# Fitting an antibody to the helical face of NblA

A lone tryptophan sits on a helix of NblA, the phycobilisome degradation protein from Chamaesiphon, with leucines and positively charged side chains around it. This patch is the site for a designed antibody Fv. All structures and binding outcomes here are predictions, with no experimental measurements behind them.

Target sequence: MNQSTTVSPSVLRLIWKSVLEFNYQILLSLPDRDLSEAIAQKVKERIVLAPDEAQRLDDYVASKLLLIRDLAIVN

Starting antibody: VH: QITLKESGPTLVKPTQTLTLTCTVSGFSVADHDVHWIRQPPGKALEWLGVIEYNDDKYYNAAFMSRLTITKDNSKNQVVLTMNNMDPVDTATYYCARQDKELLAIAYWGQGTLVTVSS VL: DIQMTQSPSSLSASVGDRVTITCKASQDLLFFVAWYQQKPGKAPKLLIYDADLRHTGVPDRFSGSGYGTDFTFTISSLQPEDIATYFCQQYLYKRRTFGQGTKLEIK

Backbone model:
């Protein structure tokens, strides 16, 4: 099912900008839940989200953890 | 205004080491990432490497063995060193700054042509 | 390393034509693709970032699209001053990669 289509383009860009601000050792070392929460929290510091928007953010970030870790491994 | 300017020798002999200096103004190299890109005459842009604000460095794999990028925050300068120059390394060399918000490279120096000839 | 393959390598078009250049990536880049214009003897100029956003001061006739591995750059109505070489570039990965360029000439 298409879970990533519920995140607005502006939120999408903010998510990935936030991911790229992390130290890559942190992207590799945190367990899945902690990493997902750290990224989501960094986004929520920059934008106010309604509860359903915040849930869609959390779901999106969780769905991308493999790619996020691959960015740190390849670099 | 944000400016970057490449300086150094325009003629280098084969096997010599090239050293280019990027002098910047309008920003601090302690706060921004600076890239080096080159372009052989009539050919494509080749990304060489980046030195990030925190001194992390990443290099194009094809050049890693002979390429070093360093910086001096107090002089606001970034330095490219490339060992064992060969005529195929003849190119215009650019330094360029990544935009913090866009993440794309947005500010370029005018470039300097370096000729490597026997 | 990430490959960026541009098509075509060169093209010639008339003033007023719609011009399309494509860039294919060897890996998923999400939206992290930029397009640059380079006029002869000049440094490249950023036109499009994040696949589809115009940089400040870039005319509306320039646009970009794409997500993932397939990206398109379009000039909706070619002007004489658009003679240049155009490059795509990925910036998701630290080691950046440029496409090989597309030389655009006007008939």
């Amino acid at each position: 099912m298409n879970q990533s289509t519920t995140v607005s383009p502006s939120v999408l860009r903010l998510i990935w900008k936030s991911v790229l601000e992390f130290n890559y050792q942190i992207l590799l070392s945190l367990p899945d839940r902690d990493l997902s929460e750290a990224i989501a929290q960094k986004v929520k510091e920059r934008i106010v989200l309604a509860p359903d928007e915040a849930q869609r953010l959390d779901d999106y970030v969780a769905s991308k953890l493999l790619l996020i870790r691959d960015l740190a491994i390849v670099n | 205004q944000i400016t970057l300017k490449e300086s150094g020798p325009t003629l280098v002999k084969p096997t010599q080491t090239l050293t280019l200096t990027c002098t910047v103004s309008g920003f601090s190299v302690a706060d921004h990432d600076v890239h080096w890109i080159r372009q052989p005459p009539g050919k494509a842009l080749e990304w060489l490497g980046v030195i990030e604000y925190n001194d992390d460095k990443y290099y194009n794999a094809a050049f890693m063995s002979r390429l070093t990028i360093t910086k001096d925050n107090s002089k606001n300068q970034v330095v490219l060193t490339m060992n064992n120059m060969d005529p195929v390394d003849t190119a215009t060399y650019y330094c360029a700054r990544q935009d913090k918000e866009l993440l794309a490279i947005a500010y370029w120096g005018q470039g300097t042509l370096v000729t490597v000839s026997s | 390393d990430i490959q960026m393959t541009q098509s075509p390598s060169s093209l010639s078009a008339s003033v007023g034509d719609r011009v399309t250049i494509t860039c294919k990536a060897s890996q998923d880049l999400l939206f992290f693709v930029a397009w640059y214009q380079q006029k002869p003897g000049k440094a490249p100029k950023l036109l499009i970032y994040d696949a589809d956003l115009r940089h400040t001061g870039v005319p509306d006739r320039f646009s970009g699209s794409g997500y993932g591995t397939d990206f398109t750059f379009t000039i909706s109505s070619l002007q004489p001053e658009d003679i240049a070489t155009y490059f795509c570039q990925q910036y998701l990965y630290k080691r950046r990669t440029f496409g090989q360029g597309t030389k655009l000439e006007i008939k």

The tryptophan is target W16. Antibody residues are labelled heavy or light and numbered sequentially along each chain, not by an antibody numbering scheme. Each variant is built on the current lead, initially the starting antibody.

## Light L30Y, L92Y, Y93N and K94E

Light L30 rests against target W16 and L67, and light L92 against target L71. Light Y93 meets target L71 and V74, while light K94 meets target Y24 and N75. How would you describe the impact of these replacements on binding?

Result: Strongly negative, the prediction says. The antibody has no reliable modelled placement, so the loss cannot be traced to any one contact.

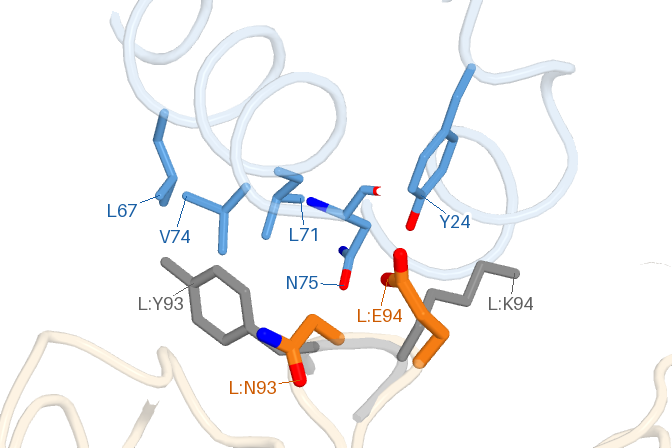
Light Y93N and K94E are laid onto the earlier pose near target Y24, L71, V74 and N75, with old side chains gray, new ones orange and target residues blue. These views use one predicted model apiece and draw its polar contacts as dashes; the description keeps to bonds found in a majority of the models.

## Light D50F, D52E, L53A and Y93W

Light D50 and D52 form salt bridges with target R13, which light L53 also touches. Light Y93 lies against target L71 and V74. Is binding enhanced in this variant?

Result: No, predicted binding is greatly diminished, and no dependable pose emerges. Disturbing the acidic cradle around the target arginine is one plausible cause.

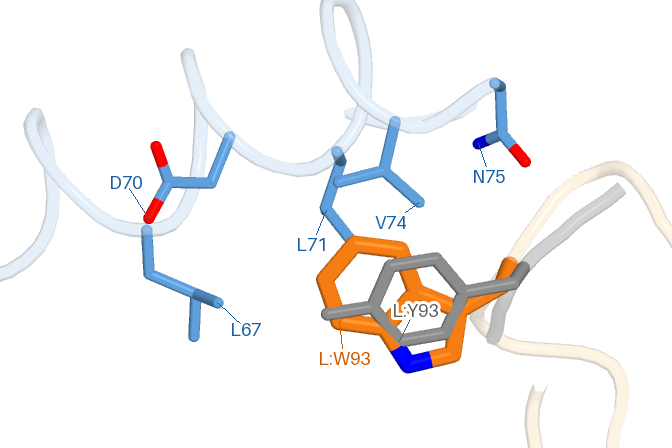
Light Y93W is shown with target D70, L71 and V74.

## Light D50M and K94Y

Light D50 pairs with target R13. Light K94 touches target Y24 and shares a backbone hydrogen bond with target N75. Is replacing both favourable or unfavourable?

Result: Very unfavourable, as computed. The binding geometry becomes uncertain. Losing a salt bridge could explain this, though either replacement may be responsible.

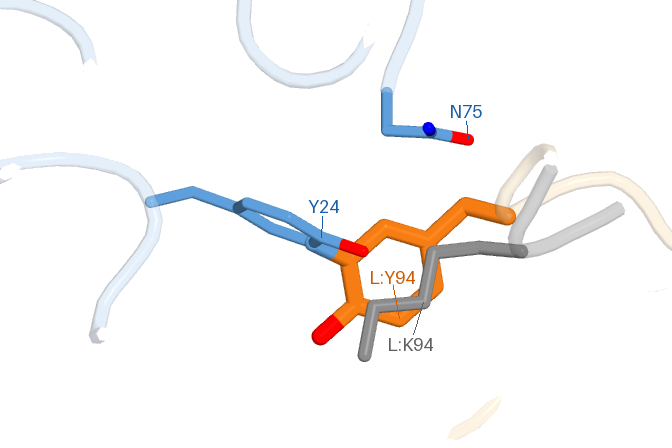
Light K94Y is shown beside target Y24 and N75.

## Heavy L103M

Heavy L103, in CDR-H3, leans on target L20. Is binding lower or higher with methionine here?

Result: Neither; it is predicted to be essentially the same. Methionine keeps target L20 and reaches target K17, but one flexible hydrophobic side chain seems about as useful as the other.

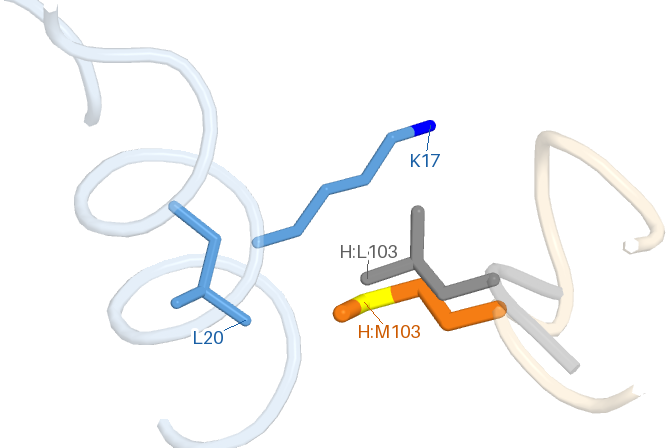
Heavy L103M is shown with target K17 and L20.

## Light R95S

Light R95 only grazes target V74 and N75. How would binding shift with serine in its place?

Result: It is not expected to shift. Serine still brushes target N75, suggesting that the long arginine adds little in this design.

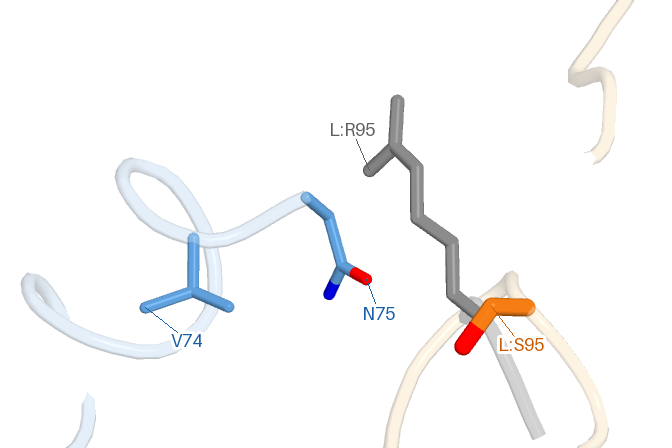
Light R95S is shown near target V74 and N75.

## Heavy H32N, E101I and L103M with light H55A

Heavy H32 and light H55 have no lasting hold on the target. Heavy E101 skims target K17, and heavy L103 touches target L20. What is the impact of replacing them together?

Result: Negligible, by prediction. Methionine again adds contact with target K17, while the other positions remain marginal or out of contact.

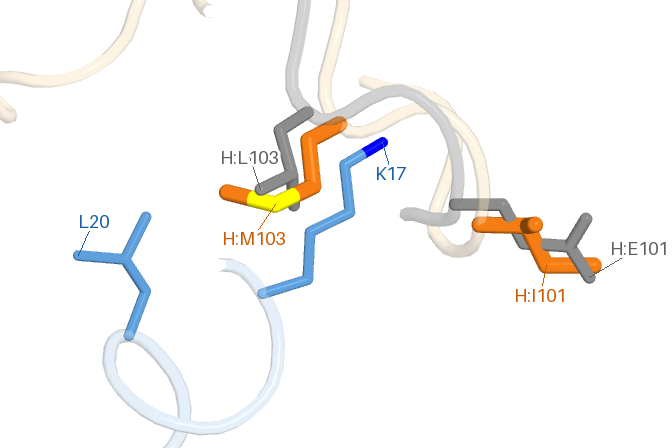
Heavy L103M and E101I are shown with target K17 and L20.

## Heavy E101I

Heavy E101 makes only glancing contact with target K17. Does isoleucine alone enhance binding?

Result: No, modelled binding is essentially unaltered. Isoleucine is just as peripheral, so the glutamate's charge probably contributes little. The starting antibody remains the current lead.

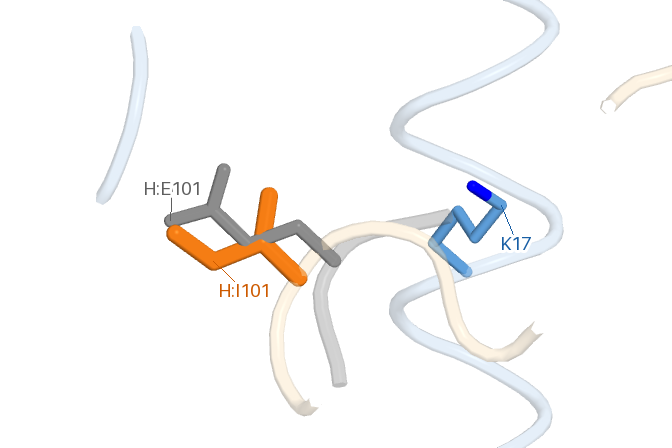
Heavy E101I is shown near target K17.

## Light L30W and Y93F

Light L30 sits against target W16 and L67, and light Y93 against target L71 and V74. Is this pair of replacements favourable or unfavourable?

Result: Strongly unfavourable in the prediction, with no trustworthy pose. Tryptophan may crowd a space that fits leucine, or the tyrosine's hydroxyl may matter; this variant cannot separate the two.

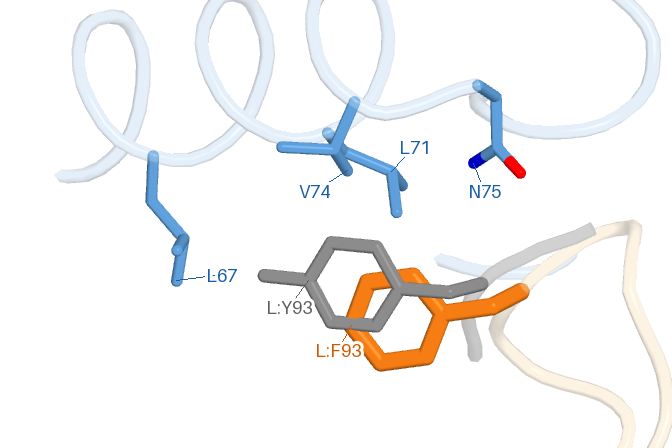
Light Y93F is shown among target L67, L71, V74 and N75.

## Light L30Y, F31Y, D50E and L92Y

Light L30 contacts target W16 and L67, and light F31 spans target L12, R13 and W16. Light D50 pairs with target R13, and light L92 meets target L71. Is binding lower or higher after these replacements?

Result: Predicted binding is lower. New contacts do form, including a salt bridge from light E50 to target K17 and packing of light Y92 against target L20. However, light Y30 loses target L67, light Y31 loses target L12 and W16, and light L53 leaves target R13. The lost packing may outweigh the gains.

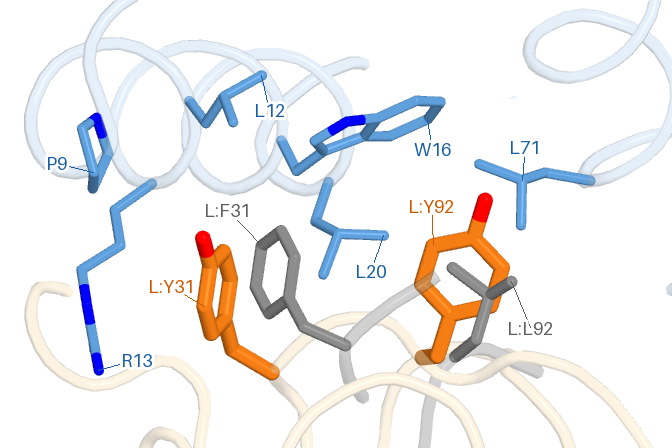
Light F31Y and L92Y are shown with target L12, R13, W16, L20 and L71.

## Heavy Y58H and L103F

Heavy Y58 touches the target's terminal N75, and heavy L103 touches target L20. How would binding shift with histidine and phenylalanine?

Result: It is predicted to strengthen, and this variant becomes the current lead. Heavy H58 lets go of the target, while heavy F103 lies across target K17 and L20. A flat ring may suit that leucine and the lysine's hydrocarbon stem, but neither replacement is tested alone.

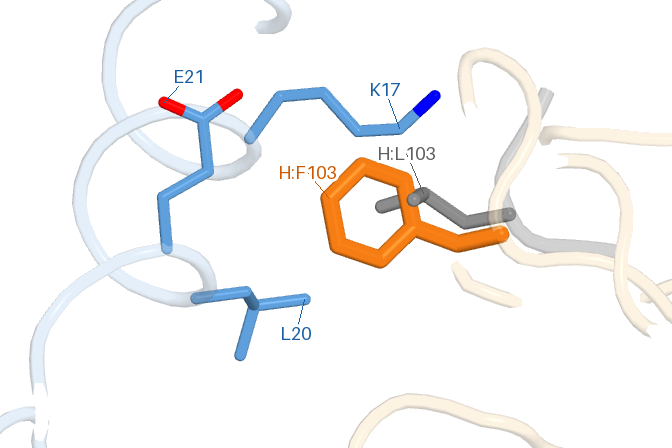
Heavy L103F is shown with target K17, L20 and E21.

## Heavy D33N and E101T

Heavy D33 makes no persistent contact, and heavy E101 brushes target K17. How would you describe the impact of removing both negative charges?

Result: Negligible, as computed, so the current lead stays. Neither new side chain gains a contact. A hydrogen bond that light Y93 makes to target D70 in the current lead disappears without evident cost.

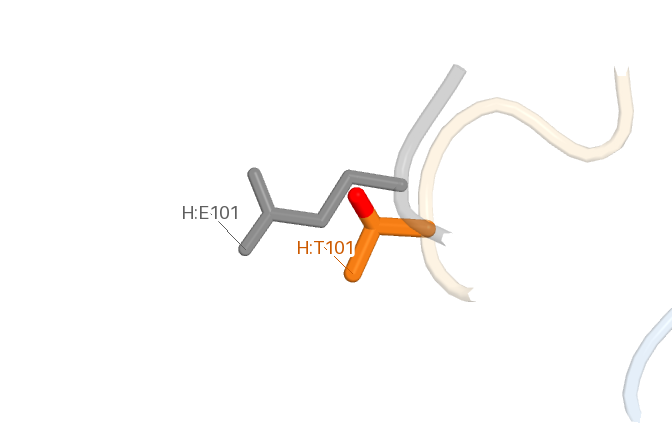
Heavy E101T is shown with no target residue close enough to draw.

## Heavy F103E with light F31E

Heavy F103 covers target K17 and L20, while light F31 covers target L12, R13 and W16. Is binding enhanced by glutamate at both positions?

Result: No, it is predicted to fall sharply, leaving no credible pose. Despite the positive charges nearby, acids probably cannot stand in for both rings against this largely nonpolar surface.

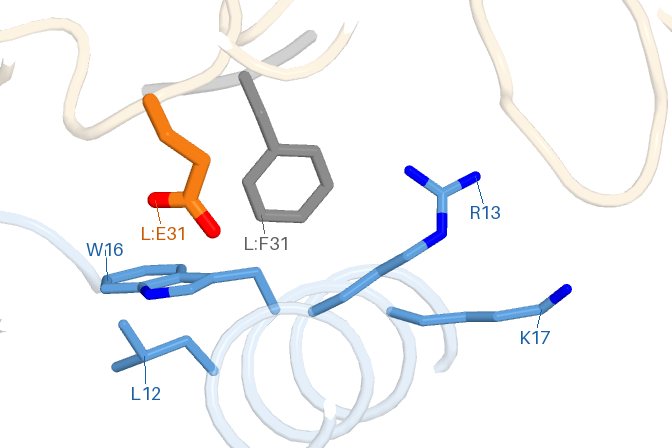
Light F31E is shown with target L12, R13, W16 and K17.

## Heavy E101M with light D52G, Y93R and K94T

Heavy E101 skims target K17, and light D52 pairs with target R13. Light Y93 now hydrogen-bonds to target D70 and touches target L71 and N75, while light K94 rests on target Y24. Are these replacements favourable or unfavourable?

Result: Markedly unfavourable, by prediction. Heavy M101 stays peripheral, and the listed light-chain contacts vanish, as does that of light L30 with target L67. Light R93 finds target V74 and light T94 hydrogen-bonds to target N75, apparently poor compensation.

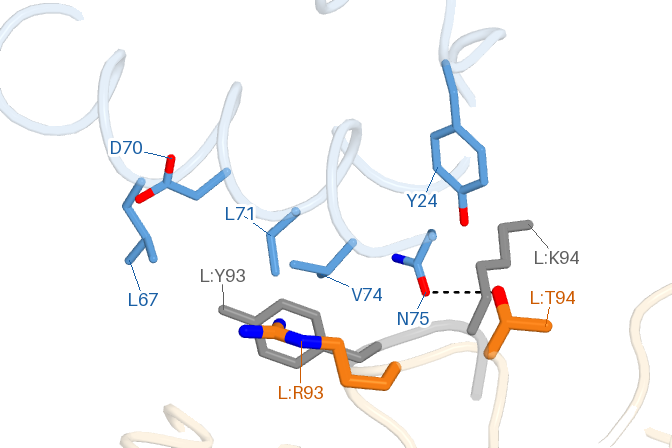
Light Y93R and K94T are shown with target Y24, D70, L71, V74 and N75.

## Heavy D33N, Q98E, E101T and A104V

Heavy D33, Q98 and A104 have no stable target contacts, and heavy E101 only grazes target K17. Is binding lower or higher in this variant?

Result: Predicted binding is higher, and all four replacements enter the current lead. The contacts are unchanged and do not explain why. Because heavy D33N and E101T look neutral as a pair, heavy Q98E or A104V is probably involved, perhaps by shaping CDR-H3.

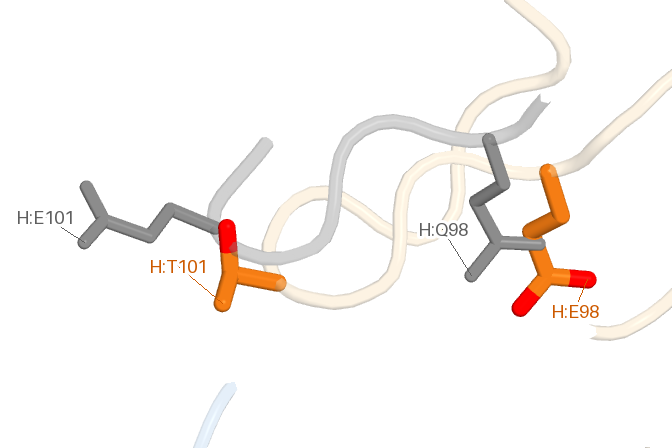
Heavy E101T and Q98E are shown with no target residue near enough to draw.

## Heavy N54I and F103W with light L30F and R95P

Heavy N54 brushes target N23, and heavy F103 covers target K17 and L20. Light L30 meets target W16 and L67, and light R95 now rests on target N75. How would these replacements shift binding?

Result: It is expected to weaken severely, and the pose is unresolved. Larger rings may overfill the interface, or proline may distort CDR-L3.

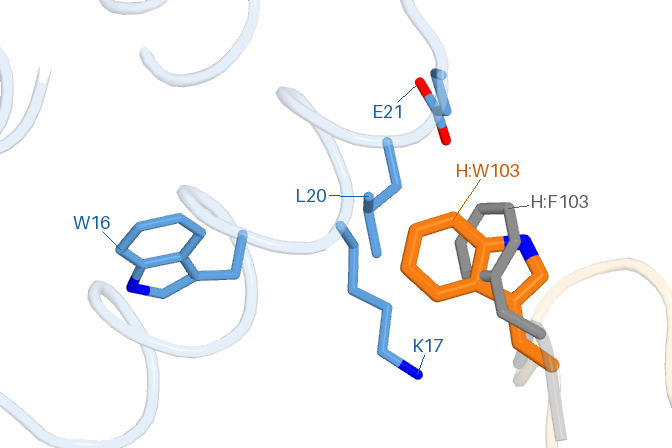
Heavy F103W is shown with target W16, K17, L20 and E21.

## Heavy H58Y and F103L

These replacements restore the starting residues at heavy H58, which has no regular target partner, and heavy F103, which touches target K17 and L20. What is their impact on binding?

Result: Strongly negative, as modelled. Heavy Y58 regains target N75 as light R95 loses it, and heavy L103 touches both of the ring's partners. The contacts alone do not explain the drop, but it supports keeping the histidine and phenylalanine pair.

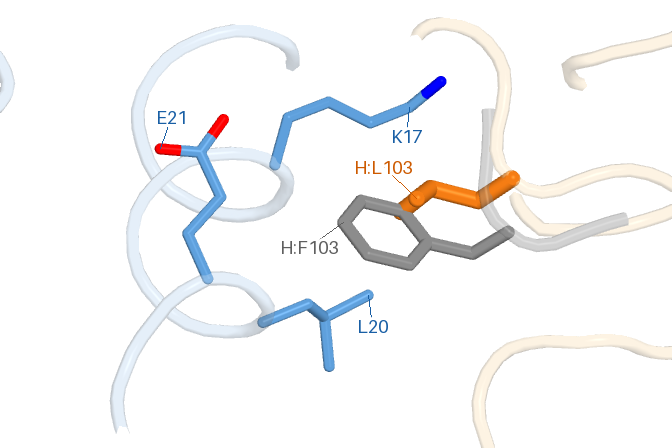
Heavy F103L is shown beside target K17, L20 and E21.

## Heavy L102E

Heavy L102 has a backbone hydrogen bond with target K17. Does glutamate here enhance binding?

Result: Yes, predicted binding is enhanced, making this the current lead. Heavy E102 keeps the hydrogen bond and adds a salt bridge to target K17, which light F31 now also touches. The likely benefit is a charge pair gained without giving up packing.

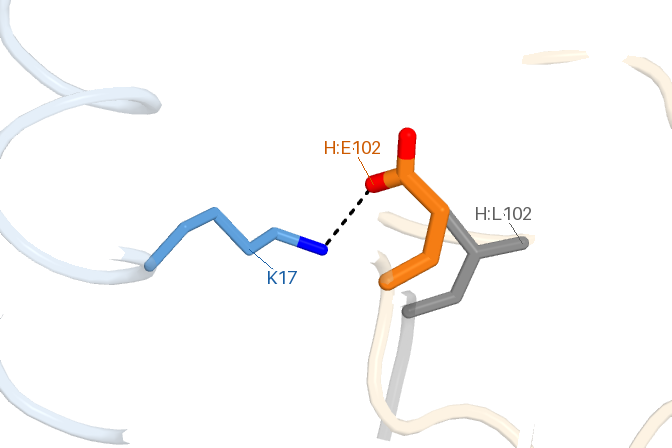
Heavy L102E is shown with target K17.

## Heavy F103K

Heavy F103 now spans target K17, L20 and E21. Is lysine favourable or unfavourable here?

Result: Very unfavourable in the prediction, so phenylalanine stays. Lysine still touches target L20 and forms a salt bridge with target E21, but loses target K17. Repulsion between the lysines and loss of the broad ring may cost more than the bridge returns.

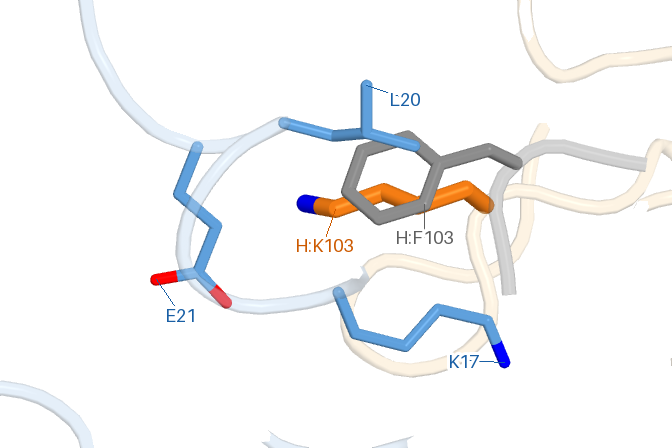
Heavy F103K is shown among target K17, L20 and E21.

## The resulting design

The best design carries heavy D33N, Y58H, Q98E, E101T, L102E, L103F and A104V, with the light chain unchanged. It is predicted to bind far better than the starting antibody, through a confidently modelled interface.

Final antibody: VH: QITLKESGPTLVKPTQTLTLTCTVSGFSVADHNVHWIRQPPGKALEWLGVIEYNDDKHYNAAFMSRLTITKDNSKNQVVLTMNNMDPVDTATYYCAREDKTEFVIAYWGQGTLVTVSS VL: DIQMTQSPSSLSASVGDRVTITCKASQDLLFFVAWYQQKPGKAPKLLIYDADLRHTGVPDRFSGSGYGTDFTFTISSLQPEDIATYFCQQYLYKRRTFGQGTKLEIK

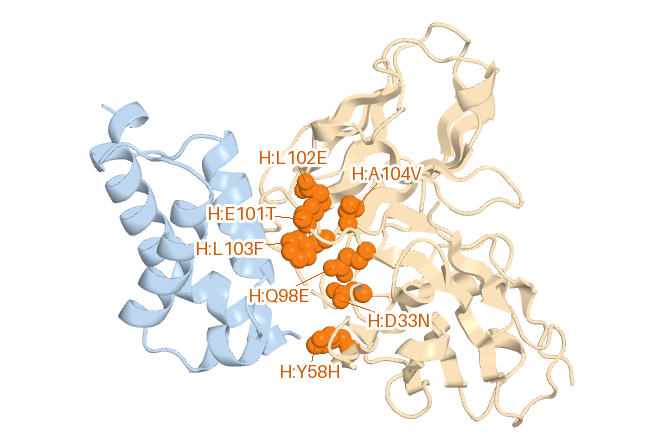
The whole complex shows the target in pale blue, the antibody in pale orange and the side chains that differ from the start as orange spheres.

## What NblA wants from a binder

The predictions favor a hydrophobic centre with acidic partners for the target's positive charges. Light L30, F31 and F32 surround target W16, while light L92 and Y93 cover target L71 and light K94 reaches target Y24 and N75. Light D50 and D52 pair with target R13. Every variant that alters these light-chain positions fares worse, though always with several replacements at once, so their individual importance is uncertain.

On the heavy chain, the predictions favor glutamate at 102 to pair with target K17, and phenylalanine at 103, introduced alongside heavy H58, to cover target K17, L20 and E21. Heavy position 101 tolerates isoleucine or threonine, and changes away from direct contact can help.

They argue against putting charges in place of the interface phenylalanines, and suggest caution about enlarging light L30 or removing the acids around target R13. An added salt bridge looks worthwhile when the existing packing survives.